Target, an acetyl-CoA hydrolase/transferase C-terminal domain-containing protein: MPRTHGDTAIHISQIDCMVEVKDRDVHAKPNDRPPTEVEKTIGKLIAENLVDDGATLQLGIGTLPDITLAAMKNHKDLGIHSEAVVDGVIDLIEAGAITGLKKSILPGKIVTSYAYGTKRFYELIDDNPLFHFESSEFTNHHEVIRSNSKMTAINACLEIDLTGQIASESIGDVFYSGFGGQVDFVTASASAYDGQGKAIIVLPSRTSKGKPKIVPMLPQRDIQKIMQTELIGHFQGAGVVTTRGHTHYVVTEYGIANLFGKSVRRRAYELIRLAHPYDREHLEKAAFERFHCMPSQD

Starting design, an 84-residue minibinder: SKGEVFLLIRRRRRYYKVIVNIDGVIYQLFVRRVGDRVEPLGLIDGRGEPSDDREDLDALARSMGFRDVDEFFELLNEILEAMS

Folding the sequences together gives this model.
Amino acid sequence: MPRTHGDTAIHISQIDCMVEVKDRDVHAKPNDRPPTEVEKTIGKLIAENLVDDGATLQLGIGTLPDITLAAMKNHKDLGIHSEAVVDGVIDLIEAGAITGLKKSILPGKIVTSYAYGTKRFYELIDDNPLFHFESSEFTNHHEVIRSNSKMTAINACLEIDLTGQIASESIGDVFYSGFGGQVDFVTASASAYDGQGKAIIVLPSRTSKGKPKIVPMLPQRDIQKIMQTELIGHFQGAGVVTTRGHTHYVVTEYGIANLFGKSVRRRAYELIRLAHPYDREHLEKAAFERFHCMPSQD
Amino acid sequence: SKGEVFLLIRRRRRYYKVIVNIDGVIYQLFVRRVGDRVEPLGLIDGRGEPSDDREDLDALARSMGFRDVDEFFELLNEILEAMS
């Protein structure tokens, strides 16, 4: 990790090793494609409808959070309180959108535990007083997250089922800080102390290969089983998967749904409307079979 | 020009999370050690899509300049031993 003005010794112990691979011919960068129209639509929906001026942002790893961040260049006085930051924050700082001046915790600073980006990005943040590095025990602490002004967490997921349960790639990343980083931000942002927090789960309705991402029931994957086994041994309560009661906003290219505090019937209704049109009839049938009623607005 | 590759390795209780950073494109590779070998548990590609396919692991290794994933895992195993 680049040197910082925060407590970097604790953050470095959670990343045991950083290695530069040298003396190899790096071939074509995978996924060096421009954003798709689906991805642009999702980013615009979030930036225009869910992110207020003065919001304190957390952004998960992924193309959709990155595109969403890039769509905020005309926002004012955004702040950053996140587990990780990426190259895209520099563009918004230079555009004047990120000032940190409305943050309740460490105003004027970008607060993070990690930075992932190009070598140029690492060089730019080295000895830069705007960046304040803390341990993930601080950044991901529920009381700290909940204390931020207009806390707005934006995370991608692998799938979401009809009850609002989420499979996420970042589950288990922060085992020693309790829940995974995404889980901490999703649960704490939805219940932020100022009542203005938003937890946003973002996904396209289908994968690039045409597989549905809104599904009747979450599939089991080997890595998720291993992560769940480790959590059961150390915690009562929440598993590795975000529980359906903590899911707040869900966004696809087909719209925005707020699931927080809603019945299973209402959640299924909202999620089906976010699904790709080809998937909706299958999901309606699955909802009826699982819940013994048709999904409805009521 | 040659690209830049960084590996950021995070130790967990039963596995390692390897952030593979190829010129700012981030992959998340999950592995464990079994004896003196590295075994893959999963891969999440640069667009956030999961993969269980050996072919995707080999493609990732080749993009970093390795012959295949077995050669990459030999290096990774040496790094993980040094971290033990």

The binder's first strand pairs with the target's backbone at Asp16, Cys17, Val19 and Val21, with side chains resting against target Met18, Tyr116 and Tyr122. Its other strands and loops reach target Thr63, Leu158, Glu169 and a helix bearing Ile223, Ile226 and Met227. All structures and binding effects described here come from computational prediction, not from laboratory tests. Each trial makes one mutation in the parent, the best design so far.

In the first trial, Gly48→Phe is predicted to weaken binding. Gly48, in the binder's fifth strand, only grazes target Leu158. With phenylalanine there, the complex cannot be modelled reliably, so there are no new contacts to interpret. This parent may struggle to accommodate the ring, and the mutation is dropped.

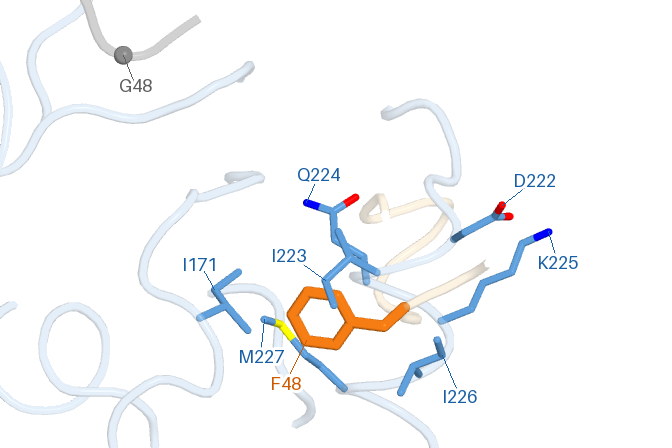
Gly48→Phe laid onto the parent's pose near target Ile171, Ile223 and Ile226, with the old side chain gray, the new one orange and target residues blue. In every panel, a dashed line is a polar contact in that particular model; the text counts only contacts that most of the models share.

Introducing Arg12→Ile into the binder keeps its predicted affinity about the same. This loop arginine brushes target Gln14, Gly172, Asp173 and Tyr176, while isoleucine finds no lasting partner. The position appears to contribute little, and the parent stays.

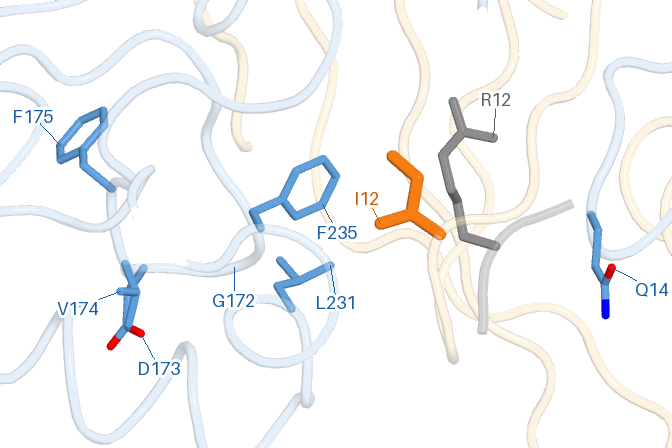
Arg12→Ile, with target Gln14, Gly172 and Asp173.

Due to Asp45→Gln, the modelled interaction is severely undermined. Asp45, in the fourth strand, makes only glancing contact with target Asn31, and the variant has no dependable placement on the target. So faint a contact does not explain the loss. Aspartate often stabilizes turns, so it may be shaping the binder's next loop. It is retained.

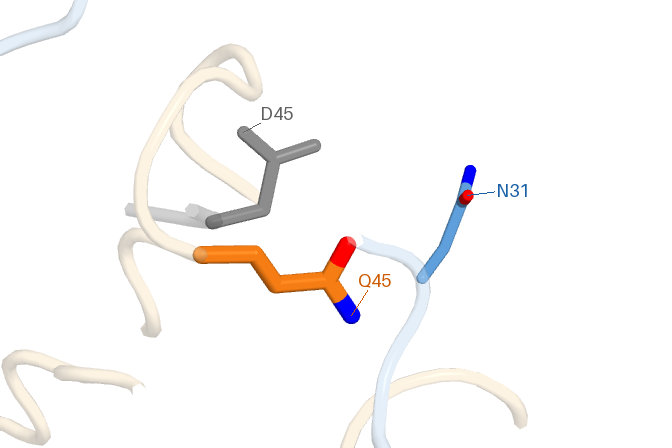
Asp45→Gln, with target Asn31.

With Leu41→Val, predicted affinity stays near the parent's. Leucine reaches from the fourth strand to target Ile223 and Ile226, whereas the shorter valine just skims target Ile171. The binder shifts, and its Lys17 gains a salt bridge to target Glu169, which may offset the lost hydrophobic contact. The mutation is not kept.

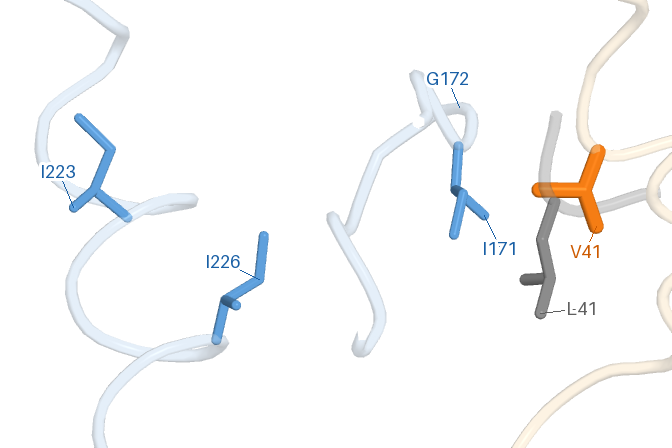
Leu41→Val, with target Ile171, Ile223 and Ile226.

The binder with Val25→Ala roughly matches the parent in the prediction. Valine in the third strand lies at the fringe of target Pro30, and alanine settles against target Lys29 instead. Trading one small contact for another seems to matter little, so the parent stands.

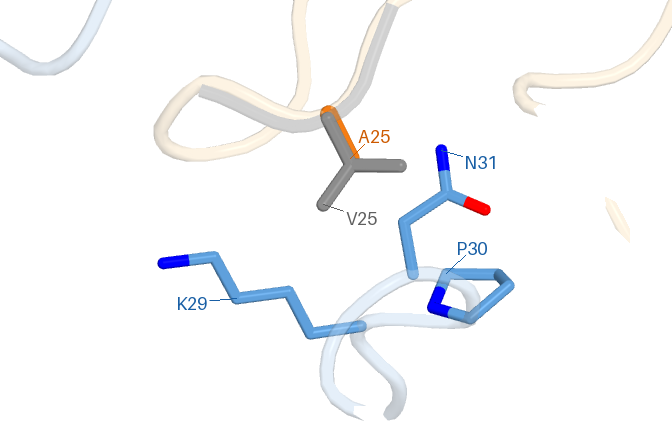
Val25→Ala, with target Lys29 and Pro30.

Lys17→Glu has little effect on predicted binding. Reversing this charge in the second strand removes a salt bridge to target Asp173 and leaves glutamate only marginally near target Gly180. The binder repositions, its Phe30 exchanging target Met227 for Tyr176. The salt bridge looks dispensable, but nothing is gained and Lys17 stays.

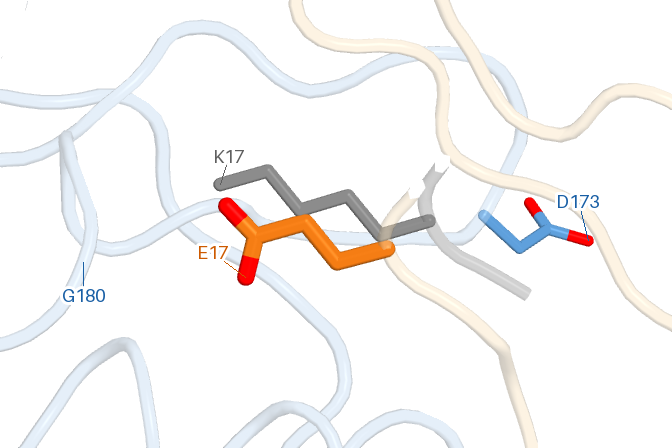
Lys17→Glu, with target Asp173 and Gly180.

Introducing Gly46→Pro raises the binder's predicted affinity. The loop glycine already forms a backbone hydrogen bond to target Thr63. Proline keeps that link, adds a backbone-to-backbone bond with the same residue and lays its ring against target Asn31. Because proline restricts the backbone, it plausibly holds the loop in a shape suited to these bonds. This variant becomes the parent.

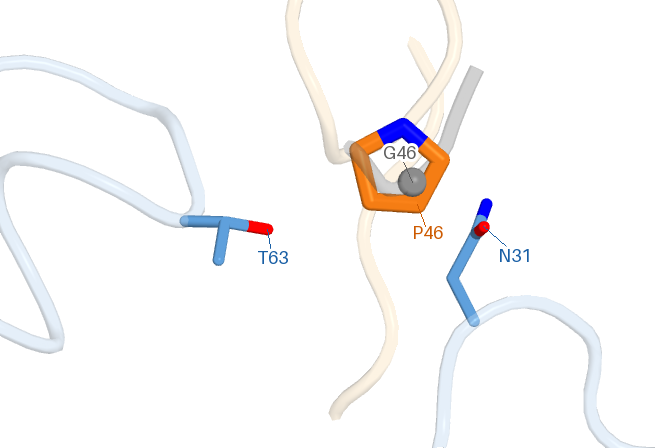
Gly46→Pro, with target Asn31 and Thr63.

Due to Leu8→Phe, the modelled interaction is reinforced. Leucine in the first strand touches target Met18, Tyr114 and Tyr116, while phenylalanine sits against target Met18, Tyr116 and Tyr122. Nearby, binder Asn21 trades its hydrogen bond to target Tyr122 for one to the backbone of target Tyr116. A broad aromatic ring probably fills this patch of methionine and tyrosines better than leucine does. Phe8 is carried forward with Pro46.

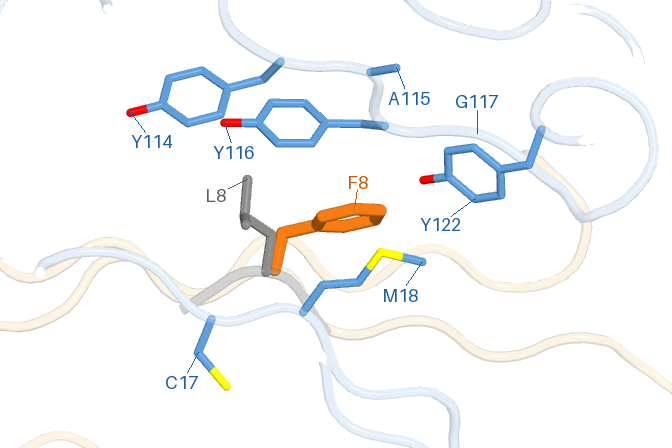
Leu8→Phe, with target Met18, Tyr114, Tyr116 and Tyr122.

With Arg14→Met, the parent's predicted affinity is essentially retained. The loop arginine lies against target Glu230, and methionine turns to target Ile226. A hydrophobic partner suits methionine, but the exchange brings no clear advantage and is set aside.

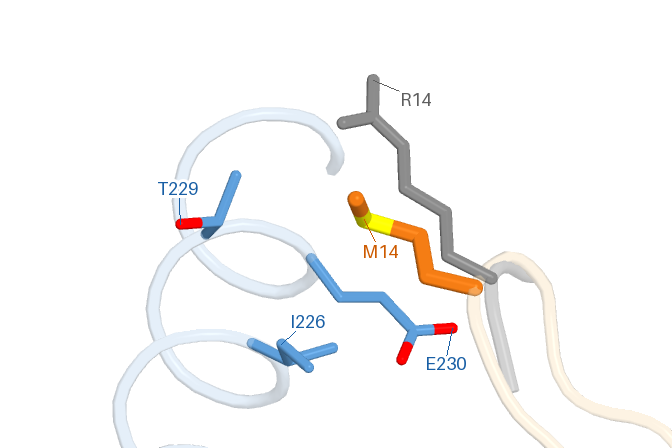
Arg14→Met, with target Ile226 and Glu230.

The binder with Arg13→Gln is computed to bind about as well as the parent. Arginine in the same loop contacts target Glu230 and His234, and glutamine holds on to neither. These contacts seem peripheral, and the parent is unchanged.

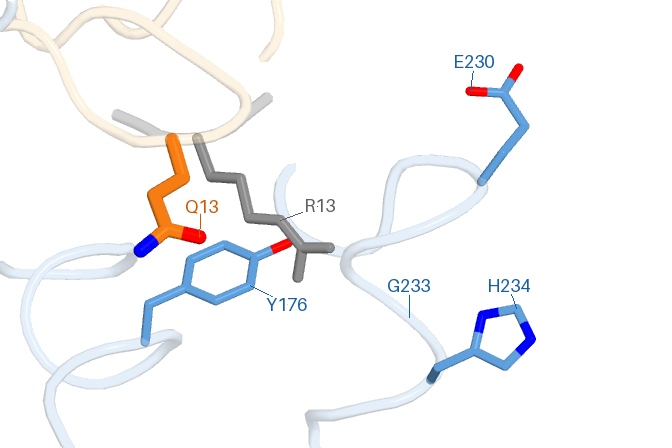
Arg13→Gln, with target Glu230 and His234.

Arg14→Lys makes no appreciable difference to predicted binding. Lysine preserves both the positive charge and the contact with target Glu230. Since uncharged methionine does about as well, this position apparently needs no particular charge. Arg14 remains.

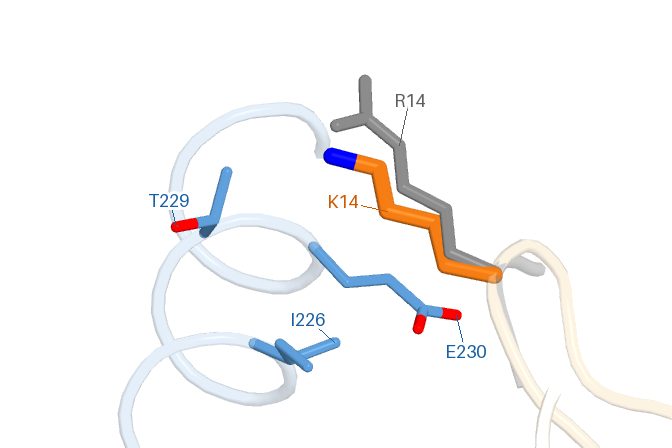
Arg14→Lys, with target Ile226 and Glu230.

Introducing Glu49→Gln leaves the expected affinity roughly level. From the fifth strand, glutamate rests against target Thr207 and Ser208 and hydrogen-bonds to the serine's side chain and backbone. Glutamine loses these bonds and only grazes target Leu158 and Thr207. New backbone bonds from binder Ile9 and Arg11 to target Asp16 may compensate. The parent keeps Glu49.

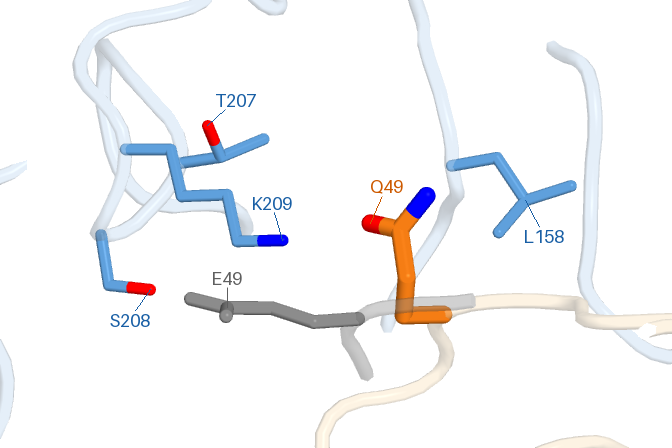
Glu49→Gln, with target Leu158, Thr207 and Ser208.

With Ile9→Leu, the modelled interaction is largely undisturbed. Both residues pair with target Cys17 through the backbone of the first strand. That bond does not involve the side chain, which likely explains why the two isomers perform alike. The mutation is not adopted.

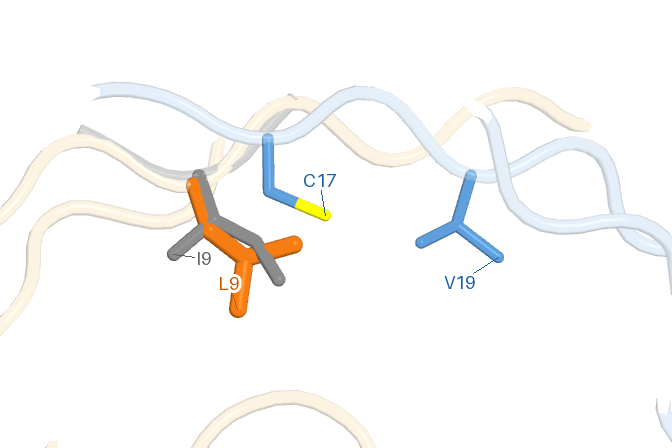
Ile9→Leu, with target Cys17 and Val19.

With Gly48→Phe, now tried in the parent carrying Phe8 and Pro46, predicted affinity improves greatly. Glycine hardly reaches target Leu158 and Lys213. Phenylalanine nestles against target Ala156, Cys157, Leu158 and Glu169, and its backbone hydrogen-bonds to target Lys213. The ring appears to fill a largely hydrophobic space that glycine leaves empty, outweighing the loss of binder Arg47's salt bridge to target Glu39.

The same mutation fares worse in the starting design, so its effect seems to depend on context. Pro46, two residues away, may set up the backbone to present the ring, although no variant separates its role from that of Phe8. This design becomes the parent.

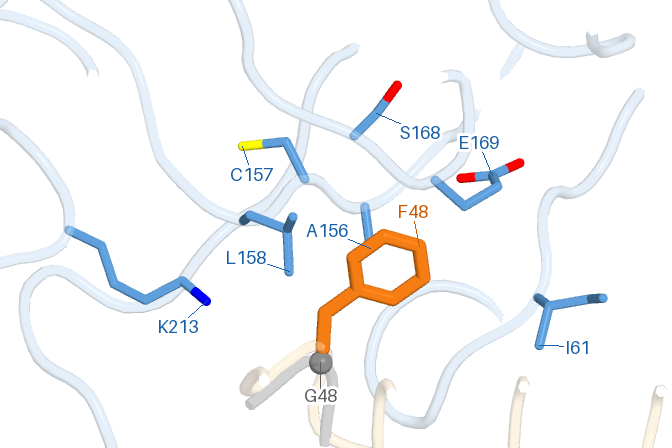
Gly48→Phe, with target Ala156, Cys157, Leu158, Glu169 and Lys213.

The binder with Pro50→Thr is about even with the parent in the prediction. Both side chains sit in the fifth strand against target Leu158 and Arg221. A compact residue seems sufficient here, with no need for proline's rigidity, and the parent stays.

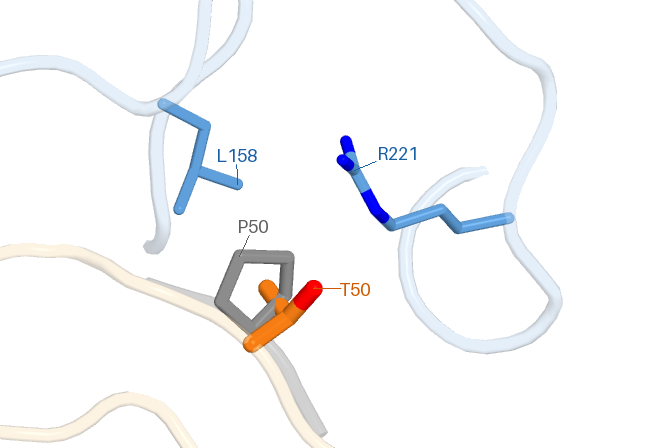
Pro50→Thr, with target Leu158 and Arg221.

Ile44→Lys weakens predicted binding. Isoleucine in the fourth strand contacts target Leu158 and Glu169, the same residues that binder Phe48 touches. Lysine forms a salt bridge with Glu169 but gives up Leu158, and binder Leu41 loses target Ile223. The new charge pair apparently cannot repay the lost hydrophobic contact, so Ile44 is retained.

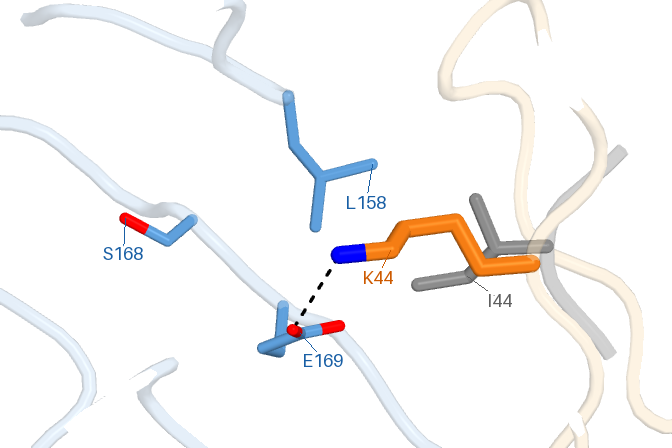
Ile44→Lys, with target Leu158 and Glu169.

Introducing Val5→Ala keeps the binder's computed affinity near the parent's. Alanine preserves the first strand's backbone bond and contact with target Val21, and also touches target Val26. The pairing probably matters more here than side-chain size. The mutation is not kept.

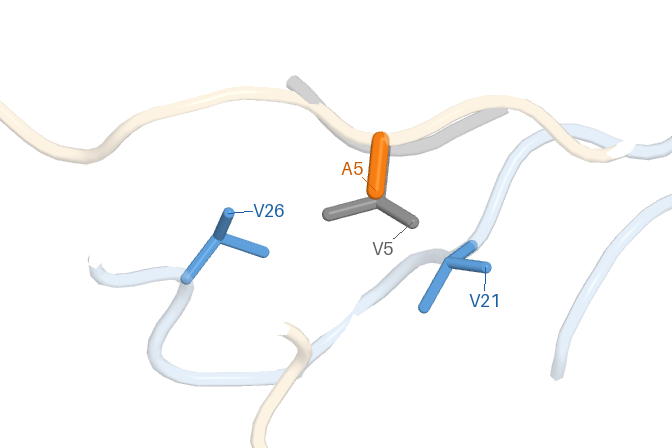
Val5→Ala, with target Val21 and Val26.

The best design overall combines Leu8→Phe, Gly46→Pro and Gly48→Phe. It is predicted to bind far better than the starting design, with a confidently modelled interface.

Final design: SKGEVFLFIRRRRRYYKVIVNIDGVIYQLFVRRVGDRVEPLGLIDPRFEPSDDREDLDALARSMGFRDVDEFFELLNEILEAMS

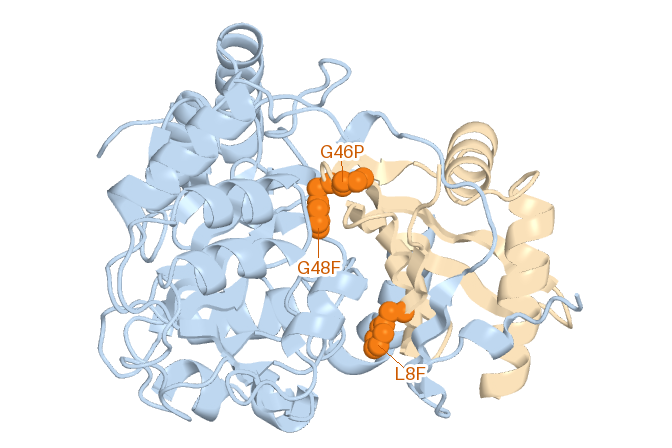
The whole final complex, with the target pale blue, the binder pale orange and the side chains that differ from the start as orange spheres.

For this target, the predictions favor a binder that pairs its first strand with the target's backbone through positions 5, 7, 9 and 11, and places an aromatic ring at position 8 against target Met18 and Tyr116. They also favor proline at 46, bonded through its backbone to target Thr63, and a hydrophobic cluster around target Leu158 formed by isoleucine at 44 and phenylalanine at 48, with a compact residue at 50. Binder Phe30 and Leu41 extend the nonpolar contact to target Ile223.

The predictions argue against replacing Asp45 with glutamine, trading Ile44 for a lysine salt bridge, and assuming that Phe48 works without the accompanying mutations. The substitutions tried in the loop at 12 to 14, and at 5, 9, 17, 25, 41, 49 and 50, change little. The modelled gains come from filling hydrophobic space and, probably, from stiffening a loop that already hydrogen-bonds to the target.